The target is chlorophyllide reductase from Devosia.

Target sequence: MRIGTALALSALMVLPVHAAPTTSTGRISVTQVMEMVDLARTDAKARNTIIAYLAGIGETAGMMVSEAVARGARPVNCTKSFNLSEDVAVAALKAGAPDGANWNETPATPLILADLFARAGCN

Starting binder: MKEEMIEFLVAEAKSLKPVFKKYFPSELVVDFLIDFADKQLEEFKKSGYIDFSDEEVEEVKEEVREKIKELV

Nothing here has been measured: all structures and effects on binding are computed predictions.

## Candidate 1: E12Q and D31W

If the binder takes on E12Q and D31W, its engagement with the target is predicted to be severely impaired. In the starting design, our incumbent, Glu12 on helix 1 hydrogen-bonds to the target's Thr109 and Ile28 backbone, while Asp31 on helix 2 forms a salt bridge with the target's Arg71. Both charges disappear, but the candidate cannot be placed reliably on the target, and we cannot apportion blame.

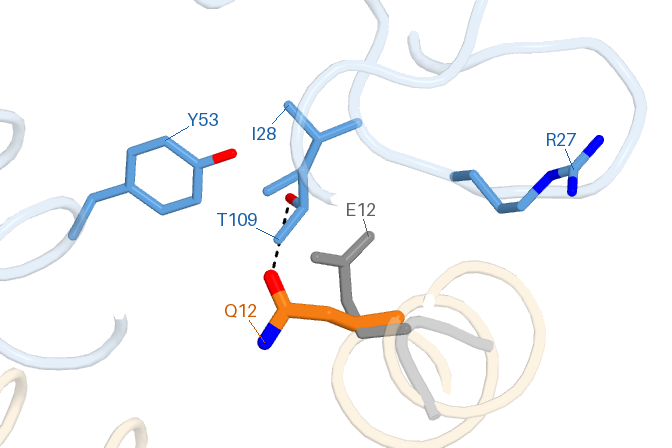
E12Q, with the old side chain gray, the new one orange, and target residues including Ile28 and Thr109 blue. Here and below, any dashes link polar atoms that lie close in one sampled model; the text follows the consensus of the predictions, so the two can differ.

## Candidate 2: S47H and Y49V

Take S47H with Y49V: this pair is predicted to outperform the incumbent. At the end of helix 2, serine rested against the target's Asn48, whereas the larger histidine reaches its Ile51 and Ala52. In the following loop, valine keeps tyrosine's contact with target Thr49. Histidine's new packing may explain the gain, although binder Phe8 loosens from target Ile28. We carry both mutations forward.

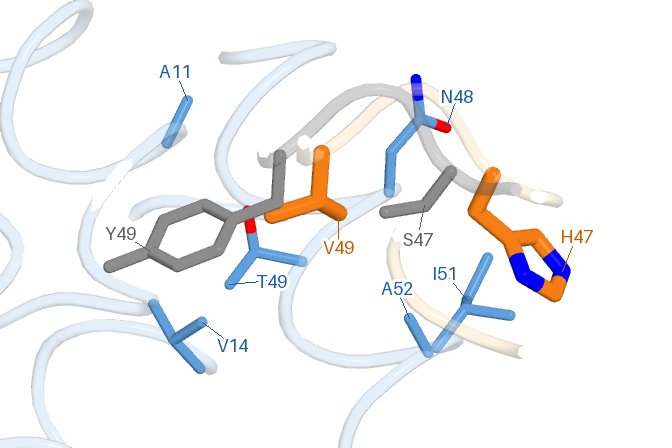
S47H and Y49V beside the target's Asn48, Thr49, Ile51 and Ala52.

## Candidate 3: K39R and D51N

In terms of predicted binding, K39R and D51N put the binder on par with the incumbent. Lys39, on helix 2, forms a salt bridge with target Glu59. Arginine gives that up, staying against the target's Met63 and reaching its Thr60, so the bridge looks dispensable. Binder loop position 51 makes no lasting contact either way. The incumbent stays.

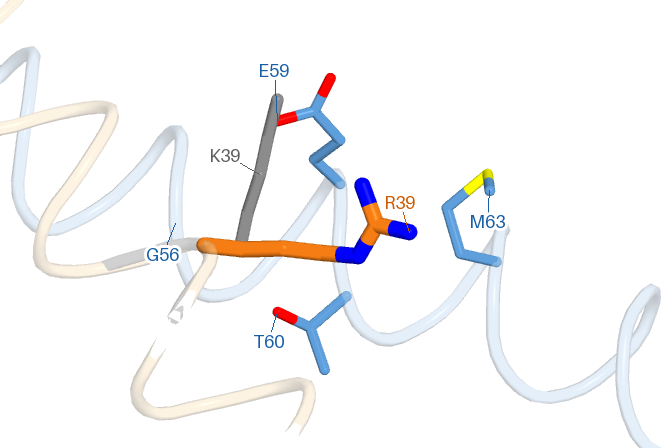
K39R among the target's Glu59, Thr60 and Met63.

## Candidate 4: Y23I and D31T

Give the binder Y23I and D31T, and we expect its engagement to be roughly preserved. Tyr23, on helix 1, spans the target's Val76, Phe117, Cys122 and Asn123; isoleucine keeps Phe117 and picks up Pro75. Binder Thr31 loses the salt bridge to target Arg71, and nearby packing thins. The contacts do not explain why these losses cost so little. Neither mutation is kept.

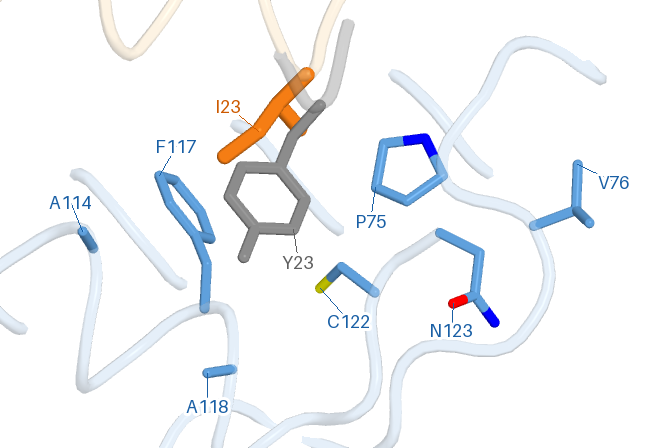
Y23I facing the target's Pro75, Val76, Phe117 and Cys122.

## Candidate 5: E12D and F44D

The pairing of E12D and F44D is computed to underperform the incumbent by a wide margin. Binder Asp12 keeps the charge but loses the hydrogen bonds to target Ile28 and Thr109, plausibly because it is too short. On helix 2, Phe44 lay against the target's Ala52 and Tyr53, whereas aspartate only grazes Ala52. The whole binder shifts. Either change could be responsible, and we discard both.

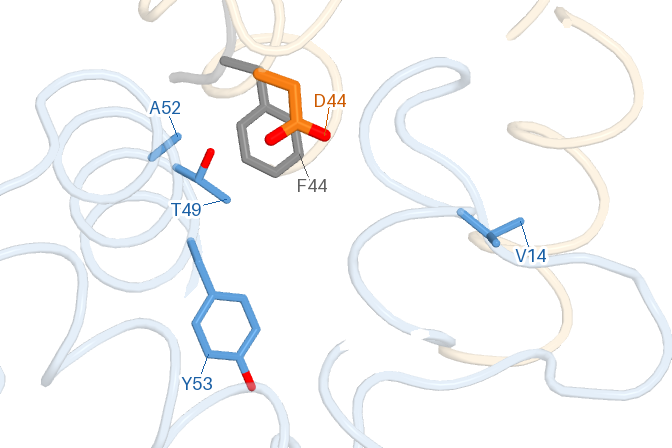
F44D near the target's Ala52 and Tyr53.

## Candidate 6: E43I and V49N

For binding the target, E43I and V49N are predicted to make the binder inferior to the incumbent. Ile43, on helix 2, removes a negative charge near the target's Glu59 and still touches its Ala52 and Ala55. Binder Asn49 trades packing against target Thr49 for a hydrogen bond. That sounds reasonable, but the binder's Gln40 and His47 lose their packing against target Tyr53 and Ile51, respectively, which may outweigh any benefit. The incumbent stands.

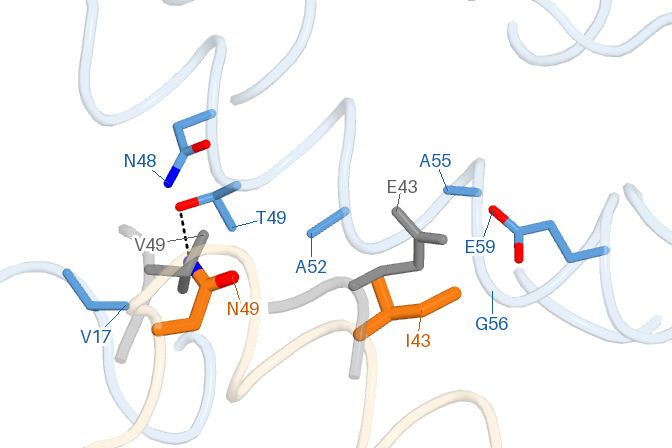
E43I and V49N with the target's Thr49, Ala52, Ala55 and Glu59.

## Candidate 7: S15R and Y23A

If we introduce S15R and Y23A, modelled engagement is impaired. Ser15, on helix 1, fits against the target's Arg27 and Pro110; arginine reaches Pro107 instead and puts a positive charge beside Arg27. Binder Ala23 retains only target Phe117 from tyrosine's broad footprint. Repulsion and lost packing are both plausible causes, and we keep neither mutation.

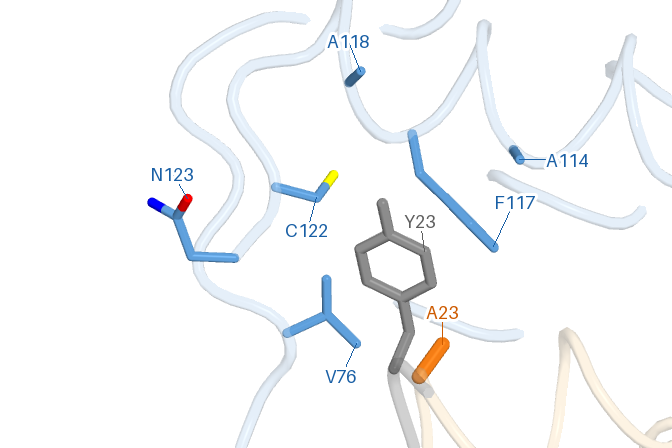
Y23A opposite the target's Val76, Phe117 and Cys122.

## Candidate 8: F8L and D35I

Now F8L with D35I: by prediction, this candidate outperforms the incumbent. Phe8, on helix 1, only brushed the target, while leucine settles against its Val14 and Ile28. On helix 2, Asp35 hardly reached target Thr60, while isoleucine meets target Met63. Both mutations turn marginal contacts into hydrophobic packing, so either might supply the gain. Both join the incumbent.

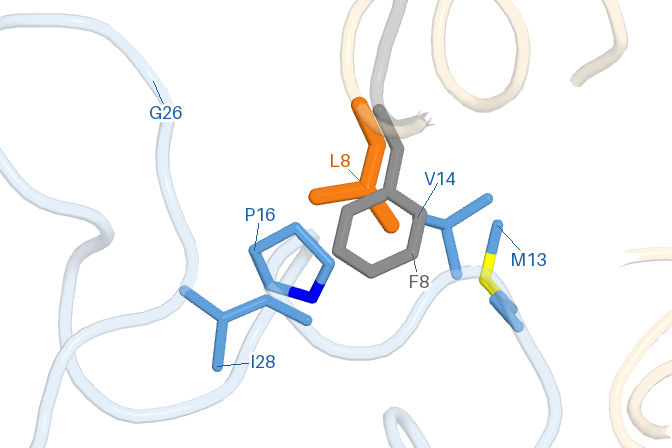
F8L beside the target's Met13, Val14 and Ile28.

## Candidate 9: L28E and F36W

In computed binding, L28E and F36W leave the binder level with the incumbent. Both sit on helix 2. Glutamate replaces leucine's packing against target Arg71 with a salt bridge. Phenylalanine touched the target's Ile57, Thr60 and Thr109, but the bulkier tryptophan retains only Thr60. Perhaps gain and loss cancel; we stay with the incumbent.

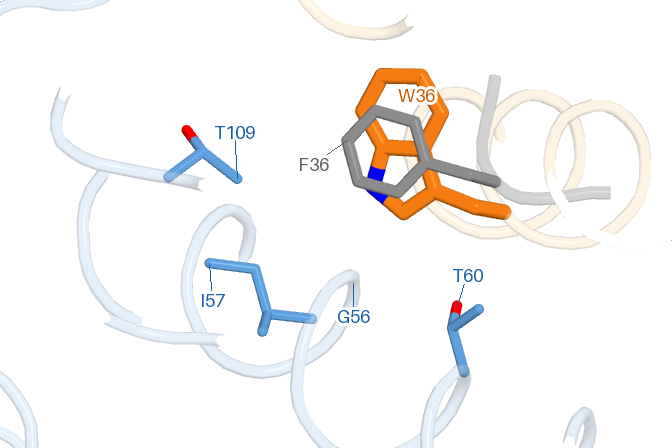
F36W near the target's Ile57, Thr60 and Thr109.

## Candidate 10: P25D and K39V

If the binder adopts P25D and K39V, its engagement is expected to be enhanced. Pro25, in the loop after helix 1, rested on target Ala73. Aspartate forms both a salt bridge and a backbone hydrogen bond with target Arg74. Binder Val39 surrenders lysine's salt bridge but packs against the target's Gly56, Glu59 and Met63. The new loop anchor is an attractive explanation, though valine's fit may contribute. Both mutations go forward.

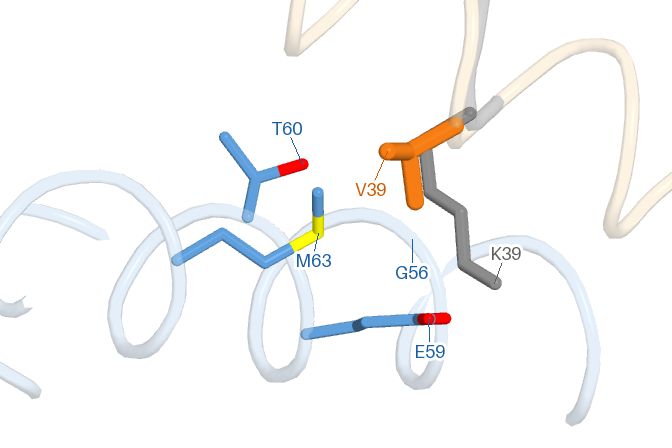
K39V against the target's Gly56, Glu59 and Met63.

## Candidate 11: A11S and Q40M

The combination of A11S and Q40M roughly matches the incumbent in the predictions. On helix 1, serine keeps alanine's contact with the target's Gly26 but not its Arg27. On helix 2, methionine loses glutamine's hydrogen bond to the target's Ala52 backbone, keeps Tyr53 and adds Gly56. Extra packing may offset the lost bond. We adopt neither.

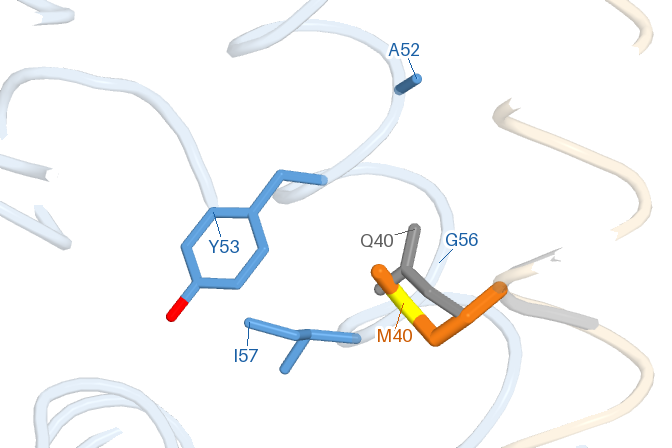
Q40M beside the target's Ala52, Tyr53 and Gly56.

## Candidate 12: M1G and K67R

As for binding, M1G and K67R are predicted to leave us on par with the incumbent. These positions, at the binder's amino terminus and on helix 3, have no persistent target contact before or after, which fits the outcome. The incumbent is unchanged.

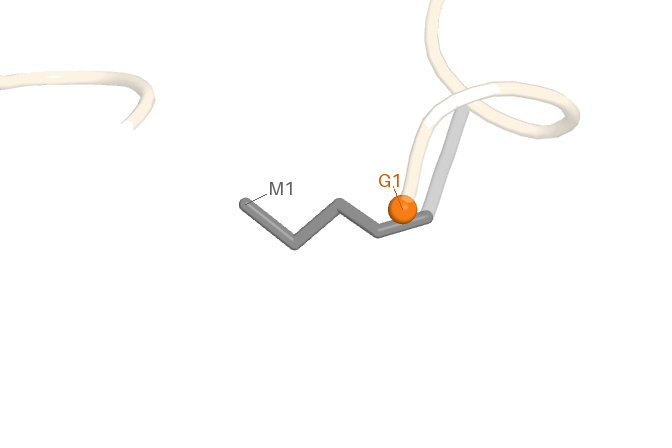
M1G, with no target residue close enough to be drawn.

## Candidate 13: K14E and F32L

With K14E and F32L, the binder's predicted engagement is essentially preserved. On helix 1, reversing the charge turns a glancing contact with target Arg27 into a salt bridge. On helix 2, leucine keeps phenylalanine's contacts with the target's Met64 and Glu67 but misses Ala68. A new salt bridge, then, need not mean a net gain. Neither mutation is retained.

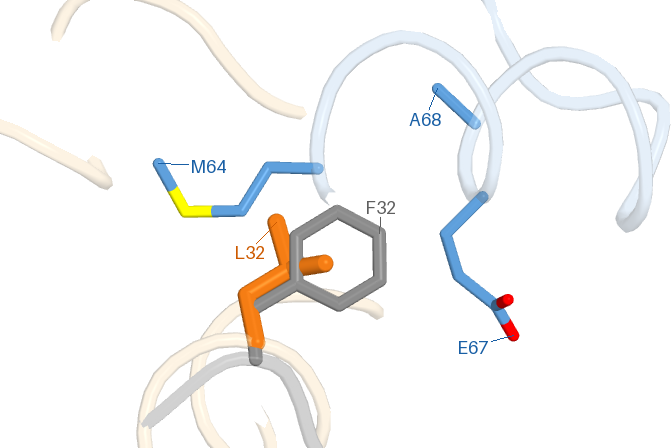
F32L facing the target's Met64, Glu67 and Ala68.

## Candidate 14: F24Y and F32R

Consider F24Y with F32R: as modelled, it underperforms the incumbent. The binder's loop residue Phe24 nestles among the target's Met64, Val65, Ala68, Val76 and Phe117. Tyrosine keeps only Met64 and hydrogen-bonds to target Glu67, which also forms a salt bridge with binder Arg32. Meanwhile, binder Asp25 lets go of target Arg74. The new polar contacts apparently cannot repay these losses, and we drop both mutations.

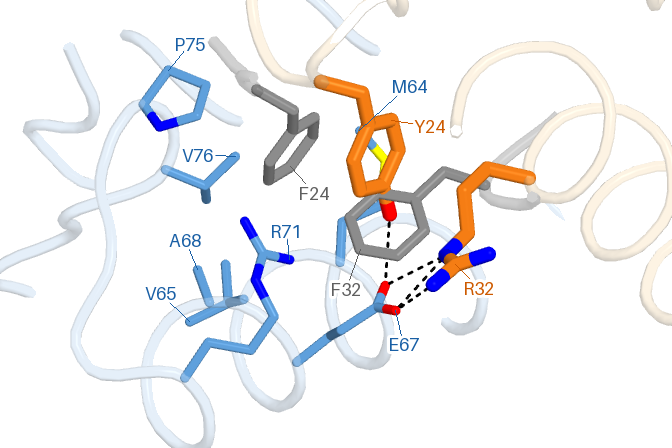
F24Y and F32R near the target's Met64, Glu67, Ala68 and Val76.

## Candidate 15: F32L and F44Y

In expected binding, F32L and F44Y make the binder comparable to the incumbent. Binder Leu32 again holds target Met64 and Glu67, while Tyr44 preserves the ring's contacts with target Ala52 and Tyr53. Both sites seem to tolerate substitutions that maintain most of their packing. We keep the incumbent.

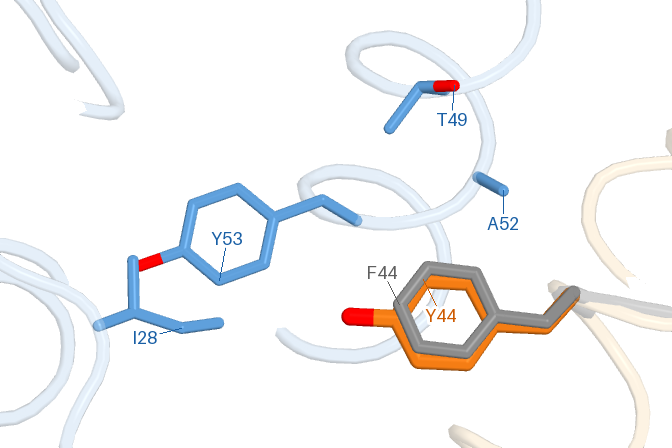
F44Y alongside the target's Ala52 and Tyr53.

## Candidate 16: F20Y and F24E

If the binder takes on F20Y and F24E, its engagement is predicted to suffer. On helix 1, Tyr20 keeps the target's Met64 and Leu113 and adds Phe117. But binder Glu24 abandons the hydrophobic patch, and its neighbour Asp25 again loses target Arg74. This suggests that Phe24 both fills the patch and positions the loop, although it was never mutated alone. Neither change is kept.

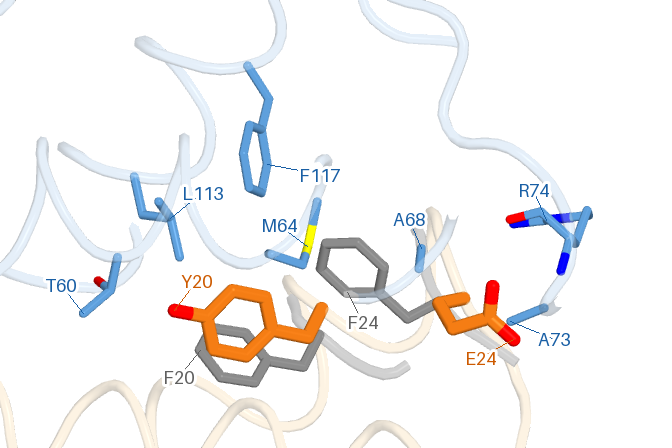
F20Y and F24E with the target's Met64, Arg74, Leu113 and Phe117.

## What this target wants

The best design is candidate 10, carrying F8L, P25D, D35I, K39V, S47H and Y49V. It is predicted to bind far better than the start, with a confidently modelled interface.

Final binder: MKEEMIELLVAEAKSLKPVFKKYFDSELVVDFLIIFADVQLEEFKKHGVIDFSDEEVEEVKEEVREKIKELV

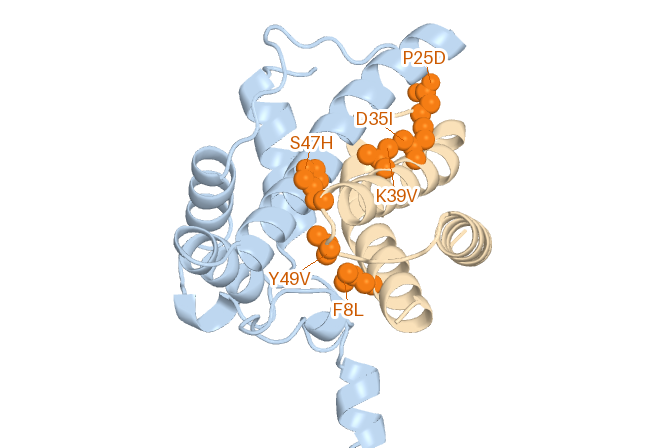
The final complex, with the target pale blue, the binder pale orange, and side chains that differ from the start as orange spheres.

The predictions favor a hydrophobic core: the binder's Leu16, Val19, Phe20, Tyr23, Phe24 and Phe32 covering the target around Met64, Val76, Pro110, Leu113 and Phe117. They also favor well-placed acids, with binder Glu12 reaching target Ile28 and Thr109, and binder Asp25 holding target Arg74. Elsewhere on the binder, they favor aliphatic side chains at 8, 35, 39 and 49, an aromatic ring at 44 and histidine at 47, though the gains came in pairs and Ile35's contact is intermittent.

Salt bridges from binder positions 31 and 39 appear optional. Judging from the paired mutations, the predictions advise against altering Glu12, adding polarity at 24, putting a negative charge at 44 or arginine at 15, and trimming position 23 to alanine.